# Substitutions in a minibinder against 2-C-methyl-D-erythritol 2,4-cyclodiphosphate synthase

The starting design was a 79-residue minibinder that laid its strands and loops against loops and helices of a plant 2-C-methyl-D-erythritol 2,4-cyclodiphosphate synthase. All structures were predicted, and every binding outcome was inferred from them rather than measured.

Target: MASPVFSSILPAKTTTTRLPISSSSSSSPRISPHNNNNSFLSLVSQSTRPLRSSKLIFPRASATTSIEVERETTTKSASKSLPFRVGHGFDLHRLEPGYPLIIGGINIPHDRGCEAHSDGDVLLHCVVDAILGALGLPDIGQIFPDSDPKWKGAASSVFVKEAVRLMHEAGYEIGNIDATLILQRPKLSPHKENIRANLSELLGADPSVVNLKAKTHEKVDSLGENRSIAAHTVVLLMRK

Starting design: ISFRLVDVEITALEVVTDPRRGFSNYFMTVRDDDGKEYTVWYRVWADERPSPRLRVGGRIEVEVSRPGFALNVINARAA

Predicted complex (target, then binder):
């Protein structure tokens, strides 16, 4: 009998054990208003605050106030116009009960999910970072800080939409992308095609240029012990 | 990128609260007017007031991808 209730990741089961996700270790929710500046959503070096902390101005009448951008120019986007640009993204998150497991925008049934201030979608975060890196822009945590009410709690698809918009503004489009997910459980083979299809739609890219691989780790470390999940992505952008 | 907004009814809801981190995660099954179901989630921080729509029988809006997956909950927060 299929369990149609709600996602098979029925949080009710795990809630009793997880209230203290508070798992002692987190110094956290009380630290400060959950500013979350330590949540490393895929940060490699995060050291790069956007040099122009100002918001970008988009000349079109911004039916969206979603991005209030000052300064019509940033020198970054014009520093070098290569016919191809390569970007890499990496993201790793702890898996904990009481969190959703969202991968590529898809809810994957599991008894735990990514501990994060966002939806914890390690694949989409990694893809955003790869695109931003290929464009020479600051990483996801700097462009979409949790401290900004606009991004707080946003689904990762919002970040992908913005990264794609920035890519097109810079005169680039997806050439191809190759992503690897690393997790011990659950098995992703039943979900991979749906994840790939969803990712292709989010990127506006032909499915033939979007590749997704999933591997287990079979080790004692957090990846092999179902305590974390990671993703790597390489993207090639092409000048239009 | 072609997303559509879909008005859905919440048919099942579970809340997991993390008082140390200061939020609650709402895990929901929702159904559109055509009977299609989605699983969605939404986080409400302790200093926020959730929409009264976040209850079984409540109606919210979600963005849905063309393959049919809910991507984003749009109006589940009281101002």
């Amino acid at each position: 009998m299929a369990s149609p209730v709600f996602s098979s990741i029925l949080p009710a089961k795990t809630t009793t054990t997880r209230l203290p996700i508070s798992s002692s270790s987190s110094s956290s929710p009380r630290i400060s208003p959950h500013n979350n500046n330590n949540s490393f959503l895929s940060l490699v070096s995060q050291s790069t605050r956007p040099l122009r902390s100002s918001k970008l101005i988009f000349p079109r009448a911004s039916a969206t106030t979603s991005i209030e951008v000052e300064r019509e120019t940033t020198t970054k986007s014009a520093s070098k116009s290569l016919p191809f640009r390569v970007g890499h993204g990496f993201d790793l998150h702890r898996l904990e009960p009481g969190y959703p497991l969202i991968i590529g925008g898809i809810n994957i049934p599991h008894d735990r999910g990514c501990e994060a201030h966002s939806d914890g979608d390690v694949l989409l975060h990694c893809v955003v970072d790869a695109i931003l890196g290929a464009l020479g822009l600051p990483d996801i945590g700097q462009i979409f800080p949790d401290s900004d009410p606009k991004w707080k709690g946003a689904a990762s698809s919002v970040f992908v939409k913005e990264a794609v918009r920035l890519m097109h503004e810079a005169g680039y489009e997806i050439g191809n992308i190759d992503a690897t997910l690393i997790l011990q459980r659950p098995k992703l083979s039943p979900h991979k095609e749906n994840i790939r299809a969803n990712l292709s739609e989010l990127l506006g890219a032909d499915p033939s240029v979007v590749n997704l691989k999933a591997k287990t780790h079979e080790k004692v470390d957090s990846l092999g012990e179902n305590r974390s999940i990671a993703a790597h992505t390489v993207v090639l952008l092409m000048r239009k | 990128i072609s997303f559509r907004l879909v008005d859905v009814e919440i048919t099942a809801l579970e809340v997991v609260t993390d008082p140390r981190r200061g939020f609650s995660n709402y895990f929901m099954t929702v159904r559109d007017d055509d009977g299609k179901e989605y699983t969605v989630w939404y986080r409400v921080w302790a200093d926020e007031r959730p929409s009264p729509r976040l209850r079984v029988g409540g109606r919210i809006e979600v963005e849905v991808s063309r393959p049919g997956f809910a991507l984003n909950v749009i109006n589940a927060r009281a101002a």

Each round altered the template, the best design so far, beginning with this one. Below, target residues are marked as such, and all others are the binder's.

## Round 1: arginine 21 to proline, arginine 66 to glutamine

Both arginines sat in loops. Arg21 hydrogen-bonded to target Tyr99 and formed a salt bridge with target Glu115, while Arg66 touched target Glu201 and bonded to it through its backbone. In prediction, the variant looked neither better nor worse than the template, which was kept. The binder shifted, with Pro21 grazing target Tyr99 and Gln66 resting on target Glu201, so the lost polar bonds seemed dispensable here.

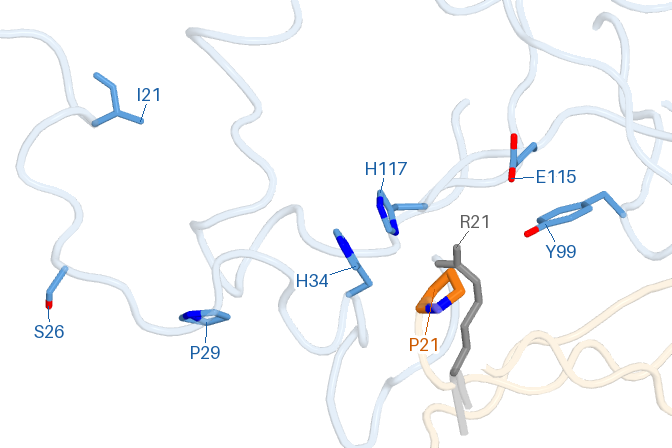
Arginine 21 (gray) to proline (orange), with target residues including Tyr99, Glu115 and His117 in blue. In every panel, a dashed line is a polar contact in that particular model; the text follows the consensus of the predictions, so the two can differ.

## Round 2: tryptophan 41 to leucine

Trp41, on strand 3, lay against target Pro100, Ile102 and Asp119. With leucine, the complex was predicted to form less readily, and the template stayed. No reliable placement emerged, perhaps because leucine could not cover the same surface.

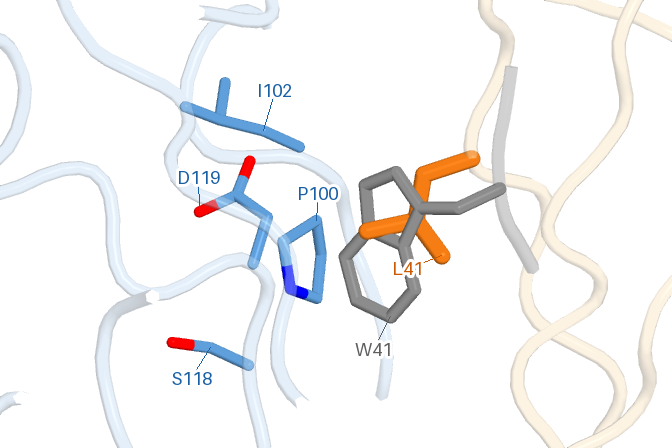
Tryptophan 41 to leucine, with target Pro100, Ile102 and Asp119.

## Round 3: alanine 12 to glycine, asparagine 25 to aspartate

Ala12, on strand 1, had no consistent contact, while Asn25, on strand 2, hydrogen-bonded to the backbone of target Gly98. The variant was expected to hold the target more weakly and was set aside. Its position was uncertain. Glycine may have loosened the strand, or aspartate may have failed to replace a hydrogen-bond donor.

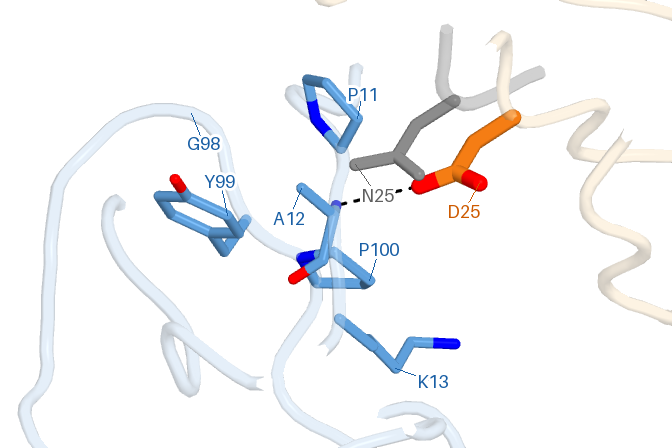
Asparagine 25 to aspartate, with target Gly98, Tyr99 and Pro100.

## Round 4: phenylalanine 3 to methionine, phenylalanine 27 to alanine

Loop residue Phe3 touched target Lys161 and Leu202, and Phe27, on strand 2, covered target Gly98, Tyr99 and Pro100. Predicted binding deteriorated, leaving the template unchanged. The new contacts could not be trusted. Losing the ring at 27 plausibly left a gap, though this round alone could not separate the substitutions.

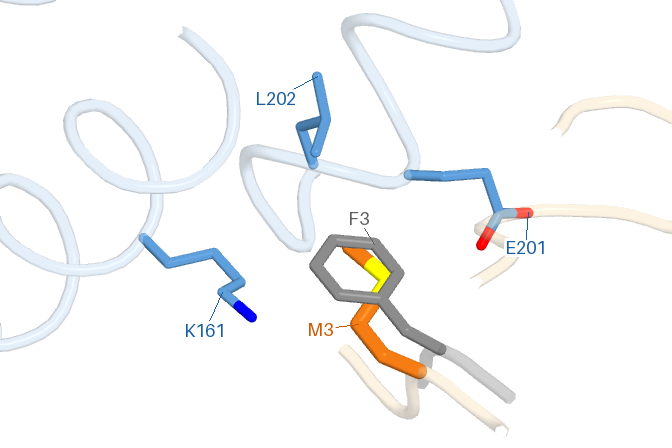
Phenylalanine 3 to methionine, with target Lys161, Glu201 and Leu202.

## Round 5: glutamate 48 to arginine, asparagine 72 to glutamate

Glu48, in a loop, had no lasting contact, and Asn72, on strand 5, touched target Ala155. Computed binding was preserved, and the template was retained. Arg48 remained free and Glu72 kept the contact, suggesting tolerance of these charge changes. As the binder shifted, Arg43 gained a hydrogen bond to the backbone of target Ser118.

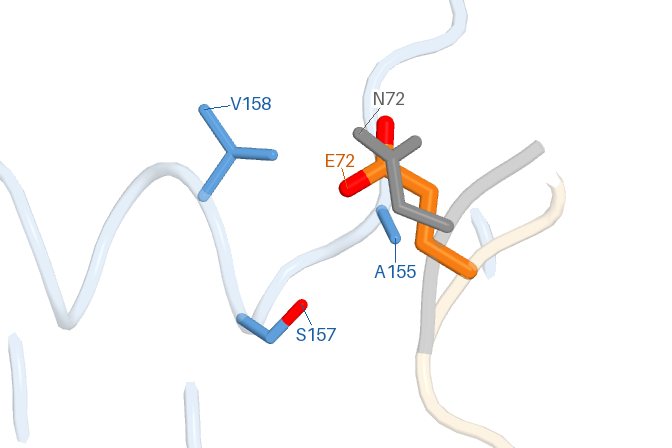
Asparagine 72 to glutamate, with target Ala155, Ser157 and Val158.

## Round 6: asparagine 25 to methionine, arginine 43 to glutamine

Asn25 bonded to the target backbone at Gly98, and Arg43, on strand 3, did so at target Ala116 and His117. The modelled variant looked like a worse binder than the template and was dropped. It found no convincing position. Methionine probably could not replace the asparagine's hydrogen bond, but neither substitution was isolated.

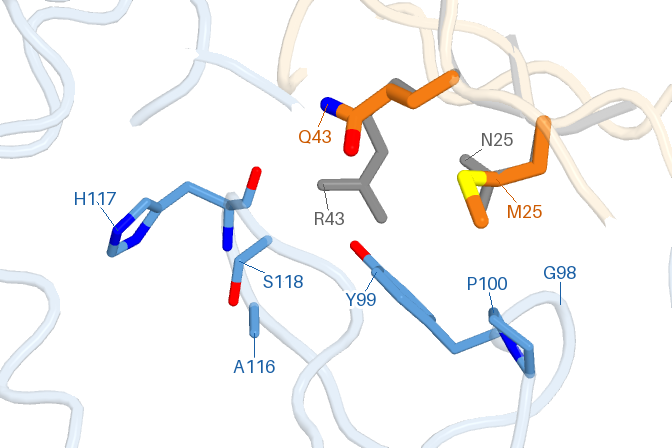
Arginine 43 to glutamine and asparagine 25 to methionine, laid onto the template's pose, with target Gly98, Ala116 and His117.

## Round 7: arginine 43 to threonine

This substitution replaced only Arg43, the partner of target Ala116 and His117. The complex was expected to form less readily, so the template stood. Placement was unreliable; threonine may have been too short to reach the target backbone.

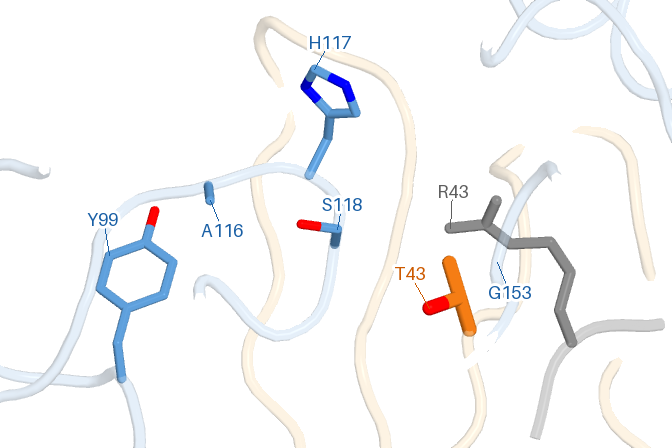
Arginine 43 to threonine, with target Ala116, His117 and Ser118.

## Round 8: phenylalanine 3 to methionine

Phe3, against target Lys161 and Leu202, was now replaced alone. The target was predicted to be held about as tightly, and the template was kept. Met3 retained both contacts despite a shift, so a flexible hydrophobic chain apparently sufficed. This implicated the loss of Phe27 in round 4.

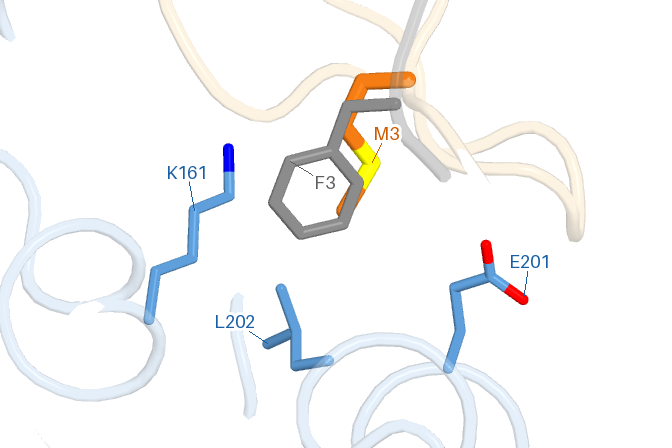
Phenylalanine 3 to methionine, beside target Lys161, Glu201 and Leu202.

## Round 9: tryptophan 41 to arginine

Trp41 spanned target Pro100, Ile102 and Asp119. With arginine, modelled binding deteriorated, and the substitution was discarded. No dependable arrangement appeared. Although arginine could in principle pair with the aspartate, this result and round 2 suggested a need for a broad ring.

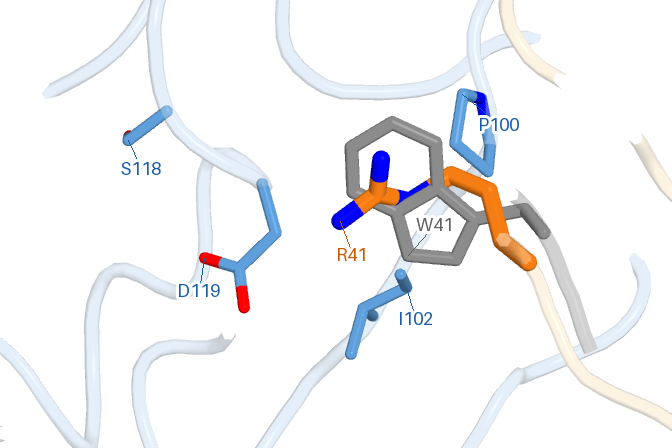
Tryptophan 41 to arginine, with target Pro100, Ile102 and Asp119.

## Round 10: phenylalanine 3 to methionine, proline 67 to alanine

Phe3 touched target Lys161 and Leu202, while loop residue Pro67 met target Ala197 and Glu201 on a helix. Predicted binding was greatly enhanced, and this variant became the template.

Met3 now lay against target Glu201 and Leu202, and Ala67 lightly brushed target Asn194, Ala197, Asn198 and Glu201. In the shifted binder, Asp18 gained a hydrogen bond to target Tyr99, and Asn25 lost its bond to target Gly98. Since Met3 alone had been neutral, Ala67 probably drove the gain, possibly together with Met3, by letting the loop resettle.

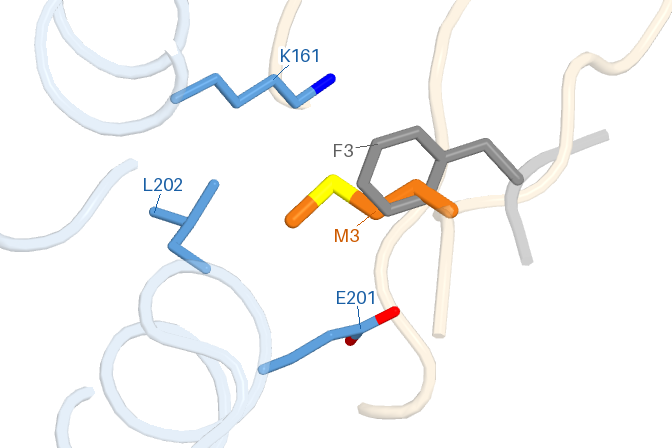
Phenylalanine 3 to methionine, near target Lys161, Glu201 and Leu202.

## Round 11: arginine 21 to proline, glutamate 63 to aspartate

Arg21 formed a salt bridge with target Glu115, as did Glu63, on strand 4, with target Lys161. In prediction, the variant looked like a far worse binder than the template, which stayed. Its placement was unresolved. Pro21 had been tolerated in round 1, in another background, so suspicion fell on aspartate's shorter reach.

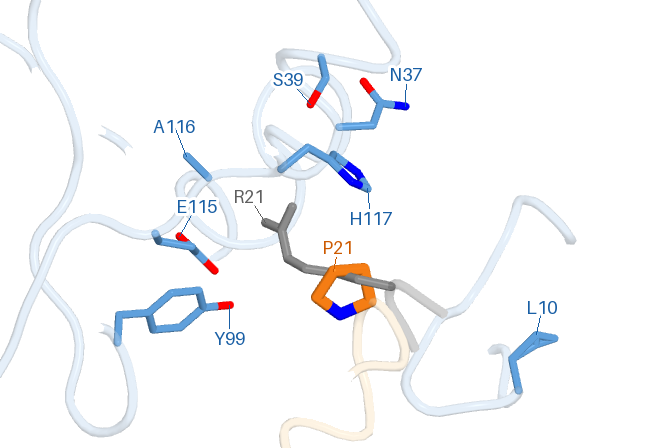
Arginine 21 to proline, with target Tyr99, Glu115 and His117.

## Round 12: serine 65 to phenylalanine, phenylalanine 69 to leucine

Within one loop, Ser65 hydrogen-bonded to target Asn198, and Phe69 leaned on target Ile106 and Asn194. The complex was predicted to form far less readily, and neither substitution was kept. No clear fit emerged. Crowding and a lost hydrogen bond at 65, or reduced packing at 69, could have been responsible.

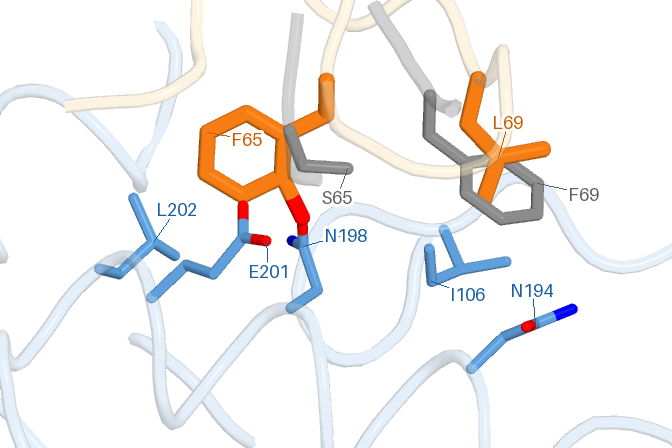
Phenylalanine 69 to leucine and serine 65 to phenylalanine, with target Ile106, Asn194 and Asn198.

## Round 13: arginine 43 to glutamine

Arg43 still bonded to the backbone of target Ala116 and His117. With glutamine, the target was expected to be held more tightly, and the variant became the template.

Gln43 kept the bond to target His117 and touched target Gly153. The binder shifted, bringing Phe23 onto target His117, Trp41 onto target Ala155 and the Leu71 backbone into a hydrogen bond with target Ser157, while Asp18 released target Tyr99. Glutamine perhaps allowed closer seating than arginine while retaining reach that threonine lacked. This pointed to Met25 as the problem in round 6, although the templates differed.

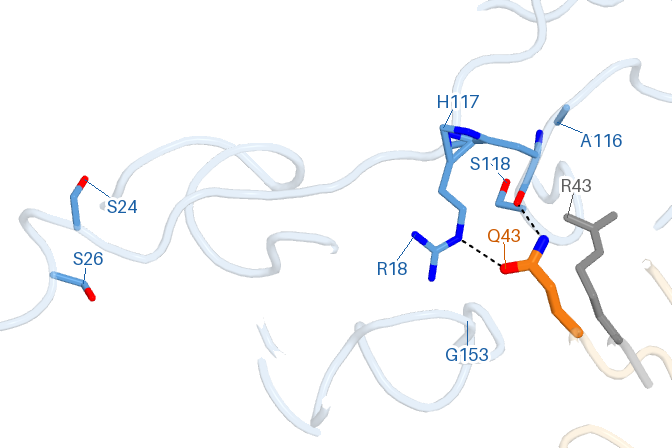
Arginine 43 to glutamine, with target Ala116, His117 and Gly153.

## Round 14: aspartate 47 to alanine

Loop residue Asp47 formed a salt bridge with target Lys152. Predicted binding persisted about unchanged, and the template was retained. Ala47 made no stable contact, and a shift brought Met3 against target Lys161. The bridge apparently contributed little.

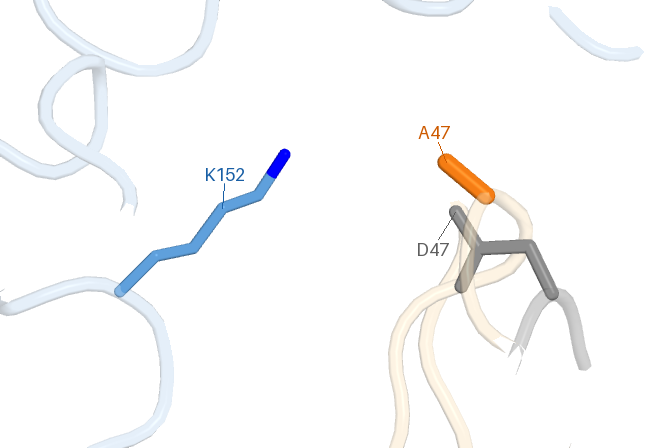
Aspartate 47 to alanine, with target Lys152.

## Round 15: glutamate 63 to tryptophan

Glu63 paired with target Lys161. Computed binding was greatly diminished, and the substitution was rejected. The binder could not be placed reliably. Together with round 11, this suggested that the position needed both negative charge and sufficient length.

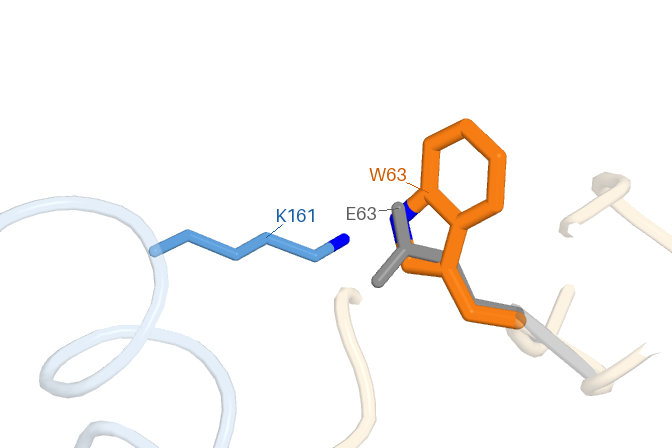
Glutamate 63 to tryptophan, laid onto the template's pose, with target Lys161.

## The final design

The best design came from round 13 and was predicted to bind far better than the start. It carried phenylalanine 3 to methionine, arginine 43 to glutamine and proline 67 to alanine.

Final design: ISMRLVDVEITALEVVTDPRRGFSNYFMTVRDDDGKEYTVWYQVWADERPSPRLRVGGRIEVEVSRAGFALNVINARAA

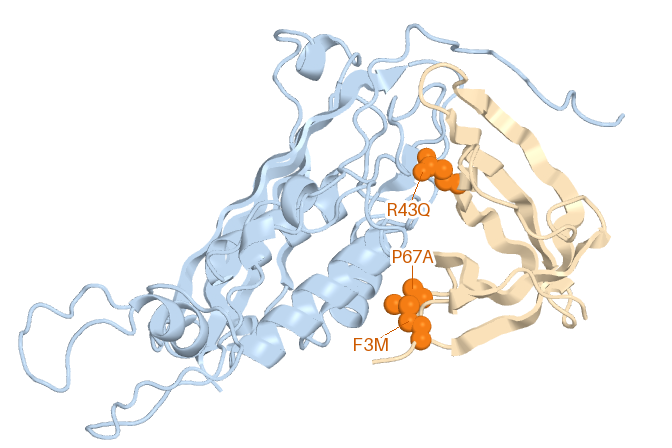
The whole final complex, with the target pale blue, the binder pale orange and side chains that differ from the start as orange spheres.

The predictions favored aromatic rings at the binder's positions 27 and 41, with Phe27 on target Pro100 and Trp41 across target Ile102, Ser118, Asp119, Ala154 and Ala155. They also favored polar side chains of suitable reach: Glu63 for target Lys161 and Gln43 for the backbone of target His117. Beside the target helix, they preferred alanine to proline at 67, tested only alongside Met3, and supported keeping the small, polar Ser65 and aromatic Phe69, tested only together.

Position 3 accepted either hydrophobic residue, and the substitutions at 47, 48, 66 and 72 appeared tolerated. The predictions argued against leucine or arginine at 41, alanine at 27, threonine at 43 and tryptophan at 63 and, less certainly, against aspartate at 63 or replacing Asn25.